Designing a small binder for holo-[acyl-carrier-protein] synthase

How do you cover a surface where oily side chains sit right beside charged ones? This site on holo-[acyl-carrier-protein] synthase from Gordonia mixes aromatic rings with arginines and acidic residues. Burying a ring is generally favorable, but stripping water from a charge is costly unless it finds a partner.

The target sequence: MRISVGCDLIDVADVAESIDTFGDRYLHRVYTEQEVAACEGSAFAERLAARFAAKEAVIKALGMVDVPTPLREIEVVSRAGVPSVVLSGGVARWADACGWSGSSVSLSHTGSQAMAVVMGFVRE

The starting design, an 89-residue minibinder: MTVEELEEKIAKKVKTEGRINMNKVIKEIIEFLKNYSDPKERKEILERFLEFFKKLFKSNKEYFSSGQVNLAIFYTEILIEIEEEKIKQ

A model of the two together, with the target as the first chain:
């Protein structure tokens, strides 16, 4: 078994700016309805930024290049504060072709920055 | 400033800095479009920017993640949709 790792660090202001500029058009193109609902409330932009970082981290861990990646196909779900990644559609097929059998994710943020680390478990 | 001059500015930033801040670039495009009152003309300019981004990312793959490419394309497509809605009114 091999470990594939991706991480990403982003400015919360960038996500907040995208929301301010494009509103629901941005939200619905990047996030699932479940992701948006899970982040509503305090720290809305910060929690969305962490999920964006998770999507970027997955892309890096999968080595997806040269193709616009459907970000909604990389969904961060959370139960009792424990996040996990669910892949669907073309991203799921790519991960399967790469031998991904599972993954682990960790999210963190401050008021100004958000990050995620993703580990993909790859069978060779 | 012309469309060509803005494109050259963006391309130069990529070559000089090795990365791009898409929110800042999109804000520059939005501000640039304020010089054009006709939504048909703004849409044509945005379609040109969409093709410019596709070429820029293909030629400079080492500087961009797929997520950054997605955002540039998404933002430009959203702006095109907004102008299309204005044309239909």
């Amino acid at each position: 078994m091999r470990i594939s790792v991706g991480c990403d660090l982003i400015d919360v202001a960038d996500v907040a700016e995208s929301i301010d500029t494009f509103g629901d058009r941005y939200l619905h193109r990047v996030y699932t309805e479940q992701e948006v609902a899970a982040c509503e409330g305090s720290a809305f932009a910060e929690r969305l930024a962490a999920r964006f970082a998770a999507k970027e981290a997955v892309i890096k861990a999968l080595g997806m290049v040269d193709v616009p990646t459907p970000l909604r196909e990389i969904e961060v779900v959370s139960r009792a504060g424990v996040p996990s990644v669910v892949l669907s559609g073309g991203v799921a097929r790519w991960a399967d072709a790469c031998g991904w059998s599972g993954s682990s994710v960790s999210l963190s943020h401050t008021g100004s920055q958000a990050m995620a680390v993703v580990m993909g478990f790859v069978r060779e | 400033m012309t469309v060509e001059e803005l494109e050259e500015k963006i391309a130069k930033k990529v070559k000089t800095e090795g990365r791009i801040n898409m929110n800042k670039v999109i804000k520059e495009i939005i501000e640039f479009l304020k010089n054009y009152s006709d939504p048909k003309e703004r849409k044509e300019i945005l379609e040109r920017f969409l093709e410019f981004f596709k070429k820029l990312f293909k030629s400079n793959k080492e500087y961009f993640s797929s997520g950054q490419v997605n955002l540039a394309i998404f933002y430009t497509e959203i702006l095109i949709e907004i102008e299309e809605e204005k044309i239909k009114q």

All structures and binding outcomes here are computed, not measured. Every change is made in the binder, and each variant is built on, and compared with, the running best.

Would p.Ile26Ala + p.Gly67Lys + p.Val69Ile hurt how this binder sticks to the target? Prediction: no, it should help. In the binder's fourth helix, Gly67 only grazes target Glu56, whereas Lys67 lies against target Phe52 and Glu56 and forms a salt bridge with Asp8. Binder Ala26 still meets target Phe22, and position 69 makes no lasting contact either way. The lysine plausibly suits this acidic patch, though its effect is not isolated. All three changes carry forward.

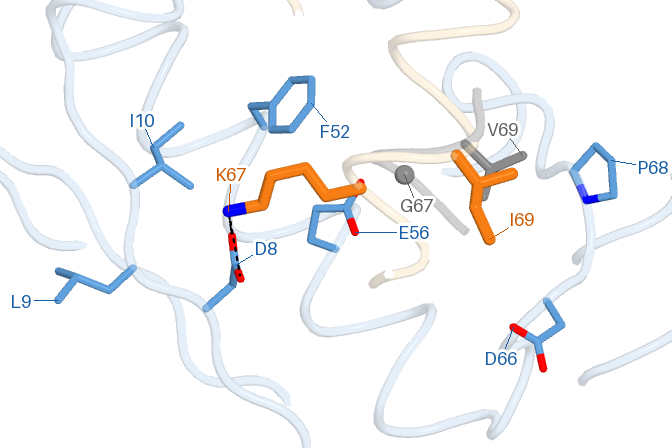
Changes p.Gly67Lys + p.Val69Ile, with old side chains in gray, new ones in orange, and target residues including Asp8, Phe52 and Glu56 in blue. These views use one predicted model apiece and draw its polar contacts as dashes; the description keeps to bonds found in a majority of the models.

Will the target be bound less tightly after p.Lys67Thr + p.Tyr75Asn + p.Glu77Arg? Prediction: yes, less tightly. Binder Thr67 trades the salt bridge to target Asp8 for a hydrogen bond, and binder Asn75 loses target Ser18 and Tyr26. Binder Arg77 puts a positive charge beside target Arg29, formerly a salt-bridge partner. Any of these could contribute.

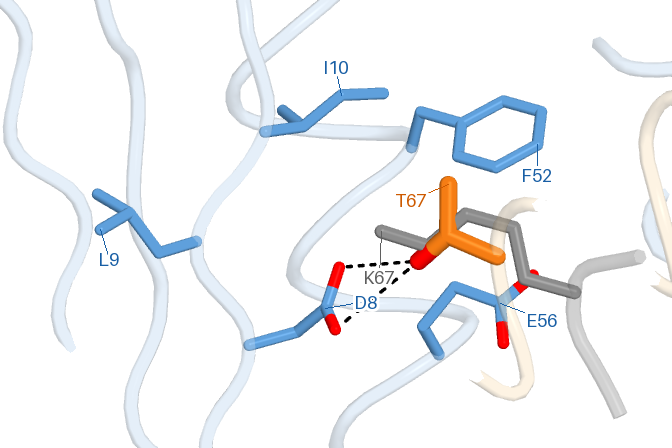
The p.Lys67Thr change with target Asp8, Ile10 and Phe52.

What does p.Ile30Gly + p.Lys61Leu + p.Ile78Thr + p.Glu81Tyr mean for binding? Prediction: decline. The expected loss is large, and there is no reliable model of the complex to explain it. Beforehand, binder Ile78 rests on target Phe22, Arg25 and Arg29, and binder Glu81 pairs with that last arginine, so both packing and charge pairing are at stake.

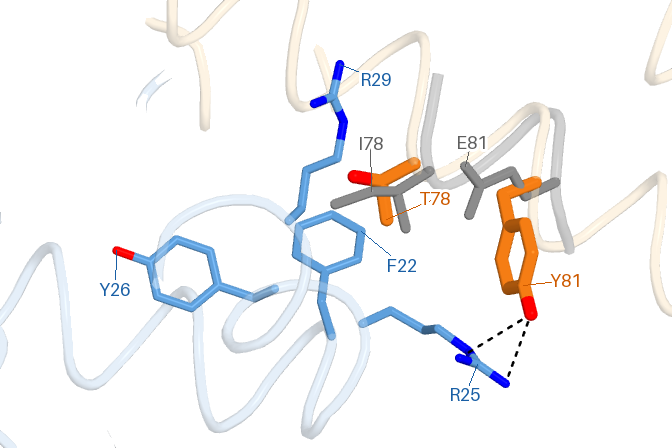
Changes p.Ile78Thr + p.Glu81Tyr with target Phe22, Arg25 and Arg29.

Is the p.Ile30Glu + p.Ser66Gln + p.Tyr75Arg + p.Glu85Ser variant worse at binding than the running best? Prediction: yes, far worse. In the running best, binder Ser66 and Tyr75 hydrogen-bond to target Glu56 and Ser18 respectively, and binder Glu85 pairs with target Arg25. The variant cannot be placed with confidence, so its contacts are unknown.

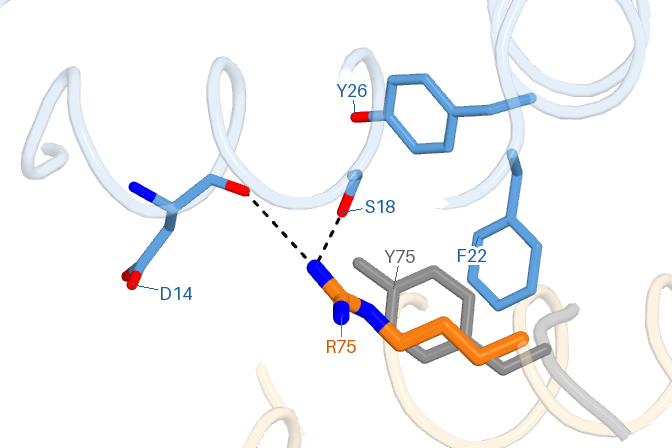
The p.Tyr75Arg change with target Ser18, Phe22 and Tyr26.

Would p.Asn23Lys weaken the binder's hold? Prediction: yes, it should. In the binder's second helix, Asn23 hydrogen-bonds to target Ser18 and the backbone of Asp14. Lysine gives up both bonds for a salt bridge with target Glu17, while binder Lys27 loses its own bridge to that residue. The new charge seems merely to displace an existing pairing.

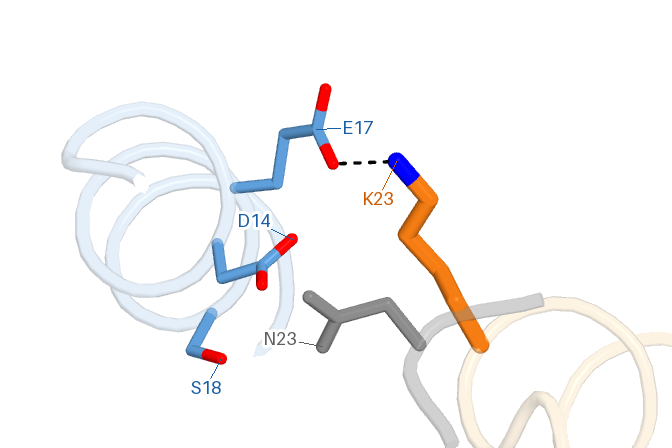
The p.Asn23Lys change with target Asp14, Glu17 and Ser18.

Will the target be held less tightly after p.Tyr75Phe? Prediction: no, more tightly. Removing the hydroxyl costs a hydrogen bond to target Ser18, but the ring now rests against that serine and keeps target Phe22 and Tyr26. Perhaps the bond does not repay the cost of burying a polar group among aromatic rings. The change is kept.

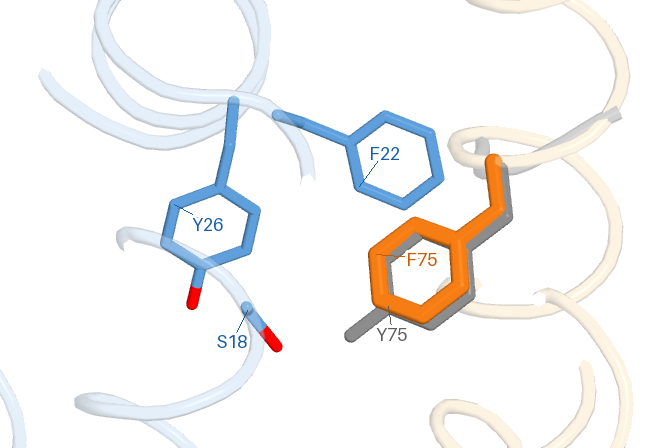
The p.Tyr75Phe change with target Ser18, Phe22 and Tyr26.

Which word sums up binding after p.Ala26Gly + p.Leu71Phe + p.Phe75Tyr + p.Ile82Thr? Prediction: decline. The computed drop is steep, and packing thins at every changed position. Binder Gly26 loses target Phe22, binder Phe71 leaves target Phe52, and binder Thr82 only brushes target Arg25. The restored tyrosine touches target Phe22 without recovering its hydrogen bond. No one change can be singled out.

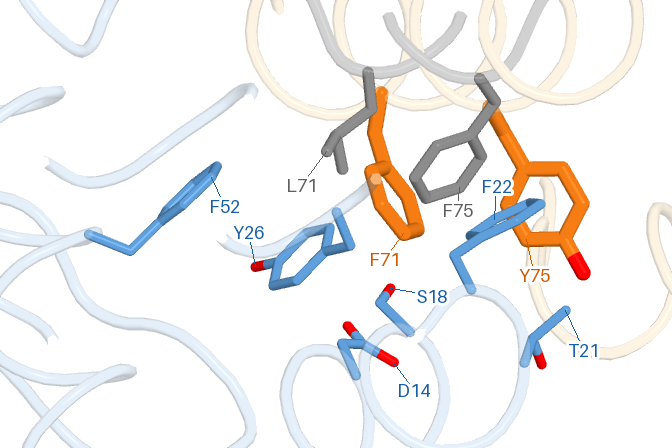
Changes p.Leu71Phe + p.Phe75Tyr with target Ser18, Phe22 and Phe52.

Does the p.Ile78Trp variant bind worse than the running best? Prediction: yes, far worse. Binder Ile78, in the fourth helix, fits against target Phe22 and Arg25. With tryptophan, no dependable bound arrangement emerges. The large double ring may simply not fit, although there are no contacts to confirm this.

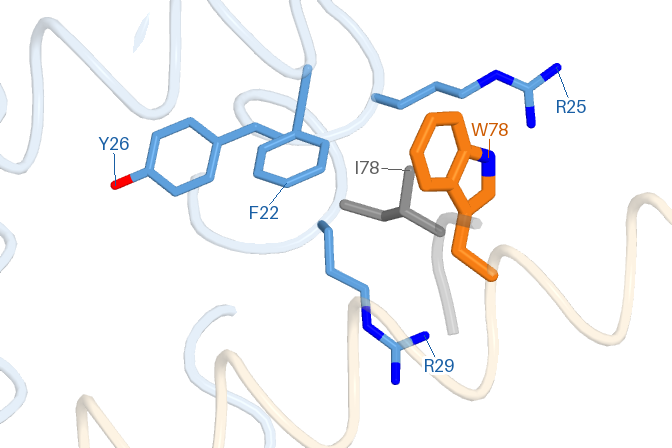
The p.Ile78Trp change with target Phe22, Arg25, Tyr26 and Arg29.

Would p.Glu85Tyr hurt the binder's grip? Prediction: yes, it is expected to. Near the end of the binder's fourth helix, Glu85 forms a salt bridge with target Arg25. The neutral tyrosine finds no stable contact in exchange, which suggests that the negative charge is what matters here.

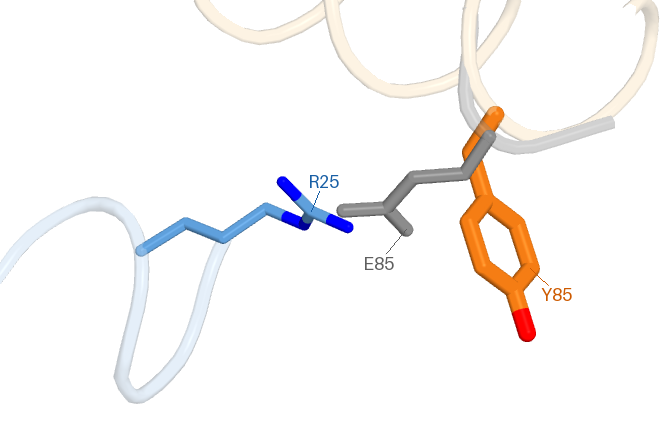
The p.Glu85Tyr change with target Arg25.

Will binding be looser after p.Ala26Glu? Prediction: yes, looser. The methyl group of binder Ala26 sits against target Phe22, while glutamate hardly touches the ring despite being longer. A carboxylate, which prefers water, is probably a poor partner for this oily surface.

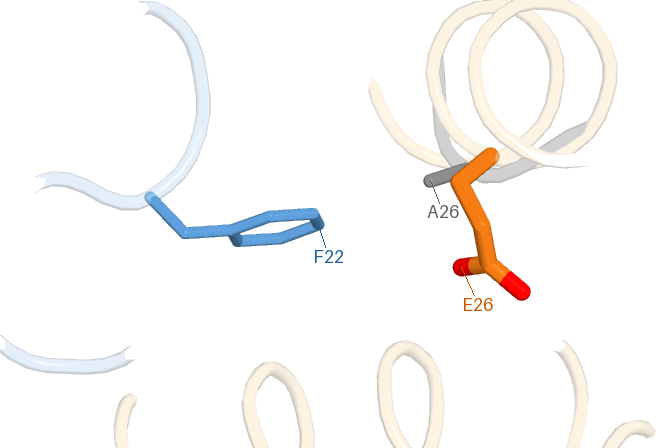
The p.Ala26Glu change with target Phe22.

What is the binding consequence of p.Phe74Val? Prediction: improvement. The smaller side chain keeps its packing against target Arg29 and Val30 but lets go of target Leu71. Elsewhere, binder Ile30, Asn70 and Ile78 gain contact with target Phe22, Leu71 and Tyr26 respectively, although binder Glu81 loses its bridge to target Arg29. Less bulk may let the neighboring residues settle closer. This variant becomes the running best.

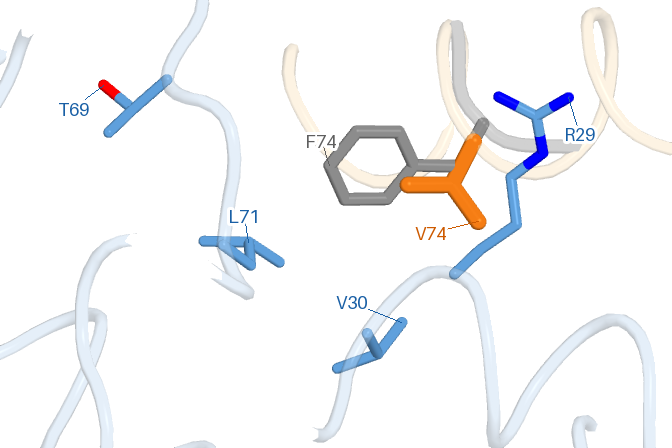
The p.Phe74Val change with target Arg29, Val30 and Leu71.

Is p.Lys61His + p.Ser66Tyr + p.Ile78Tyr + p.Ile82Tyr a poorer binder than the running best? Prediction: yes, much poorer. These changes replace a lysine paired with target Asp66, a serine bonded to target Glu56, and two isoleucines resting on target Arg25. Crowding by the new rings is plausible, but the modelled complex is too uncertain to show it.

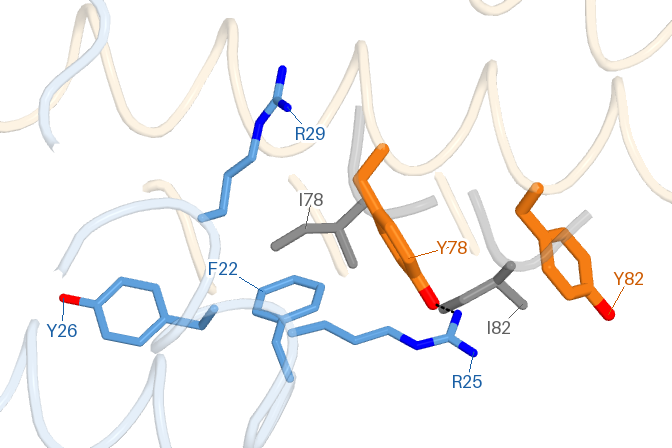
Changes p.Ile78Tyr + p.Ile82Tyr with target Phe22, Arg25 and Tyr26.

Would p.Asn70Asp hurt how the binder sticks? Prediction: no, likely no real effect. Both side chains hydrogen-bond to the backbone of target Thr69 and lie against target Leu71. Aspartate replaces a hydrogen bond to target Glu56 with a close approach of like charges, apparently at little net cost. The running best keeps asparagine.

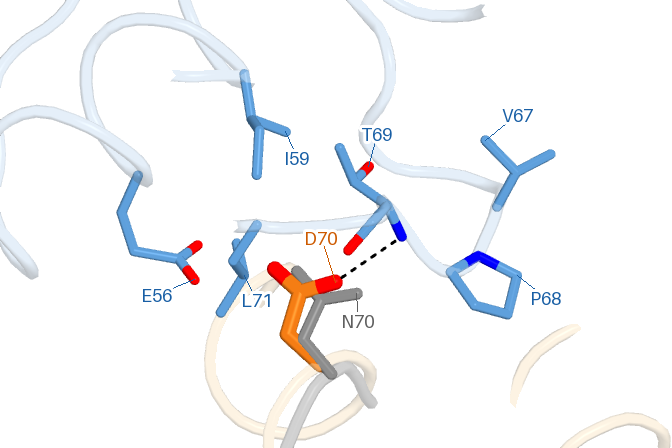
The p.Asn70Asp change with target Glu56, Thr69 and Leu71.

Will the target be bound less tightly after p.Lys27His + p.Phe75Ala + p.Glu85Tyr? Prediction: yes, far less tightly. None of the new side chains keeps a steady contact. Their predecessors' salt bridges to target Glu17 and Arg25 disappear, as does the ring's packing against target Ser18, Phe22 and Tyr26. Binder Met22 picks up part of that patch, seemingly too little to compensate. Since p.Glu85Tyr alone carried a smaller predicted penalty, the other changes probably add to it.

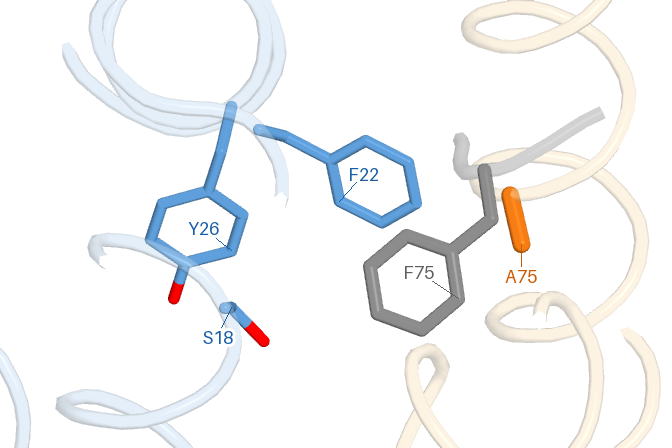
The p.Phe75Ala change with target Ser18, Phe22 and Tyr26.

What verdict describes binding after p.Ile30Thr + p.Lys61Arg + p.Glu81Arg? Prediction: decline. Arg61, in a binder loop, preserves the salt bridge with target Asp66 and adds contact with Val65. The likelier costs lie elsewhere: binder Thr30 loses target Phe22, and reversing the charge at binder position 81 removes a bridge to target Arg25.

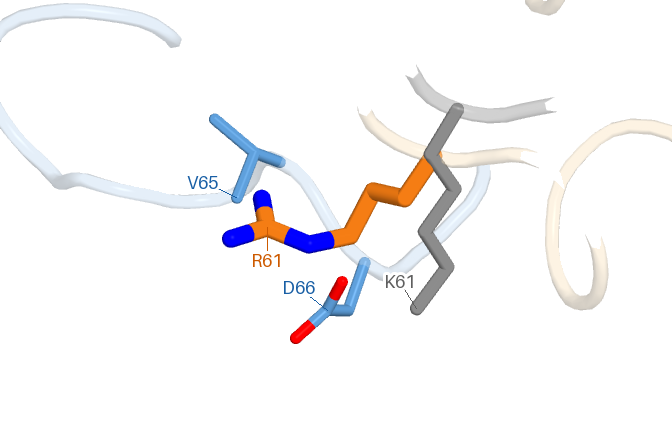
The p.Lys61Arg change with target Val65 and Asp66.

Is the p.Ile20Leu + p.Ser59Glu + p.Asn70Asp + p.Ile73Asp variant worse at binding than the running best? Prediction: no, it is better. Binder positions 20 and 59 have no lasting target contact before or after, and binder Asp70 behaves as it does alone. Binder Asp73 touches target Pro68, just as isoleucine does. Meanwhile, binder Ile69 gains contact with target Val67, and binder Glu77 loses its bridge to target Arg29. These contacts do not clearly explain the gain. All four changes are kept.

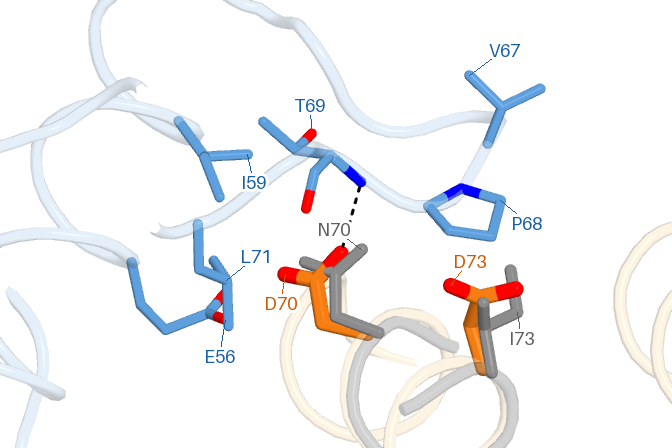
Changes p.Asn70Asp + p.Ile73Asp with target Glu56, Val67, Pro68 and Thr69.

Would p.Arg48Glu hurt the binder's hold on the target? Prediction: yes, severely. Neither side chain at this position in the third helix makes steady contact with the target, so the contacts offer no explanation. Reversing the charge might disturb the binder's own fold or its longer-range electrostatics.

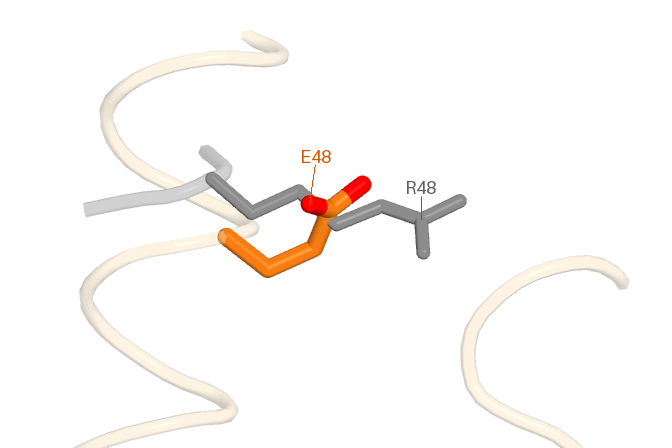
The p.Arg48Glu change, with no target residue near enough to draw.

The overall best design is p.Ile20Leu + p.Ile26Ala + p.Ser59Glu + p.Gly67Lys + p.Val69Ile + p.Asn70Asp + p.Ile73Asp + p.Phe74Val + p.Tyr75Phe. It is predicted to bind far better than the start, with a confidently modelled interface.

Its sequence: MTVEELEEKIAKKVKTEGRLNMNKVAKEIIEFLKNYSDPKERKEILERFLEFFKKLFKENKEYFSSKQIDLADVFTEILIEIEEEKIKQ

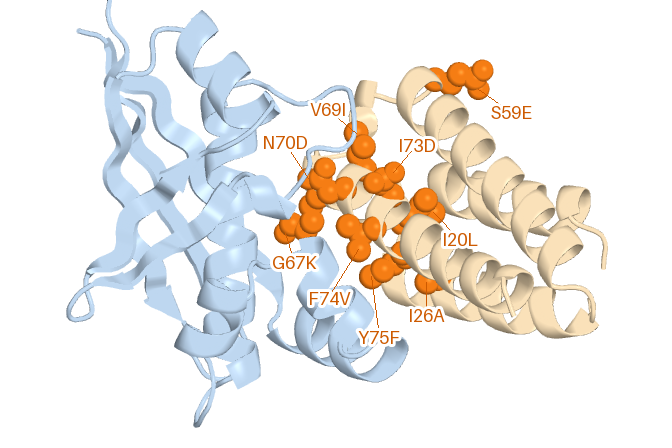
The whole final complex, with the target in pale blue, the binder in pale orange, and side chains that differ from the start as orange spheres.

What does this target want from a binder? The predictions favor a nonpolar, moderately sized cluster around target Phe22 and Tyr26. The binder's fourth helix supplies Phe75, Ile78 and Leu79, and its second helix adds Ala26 and Ile30. Phenylalanine is preferred to tyrosine at binder position 75, and valine to phenylalanine next door at 74.

Around that center, the predictions favor matched polar partners: binder Asn23 for target Asp14 and Ser18, binder lysines 27, 61 and 67 for target Glu17, Asp66 and Asp8 respectively, and binder glutamates 81 and 85 for target Arg25. Of these, only positions 23 and 85 are tested by single changes. In the binder, the predictions argue against a bulky ring at 78, an acid at 26, lysine at 23, trading the acid at 85 for tyrosine, and reversing the charge of Arg48, even though it lies outside the interface.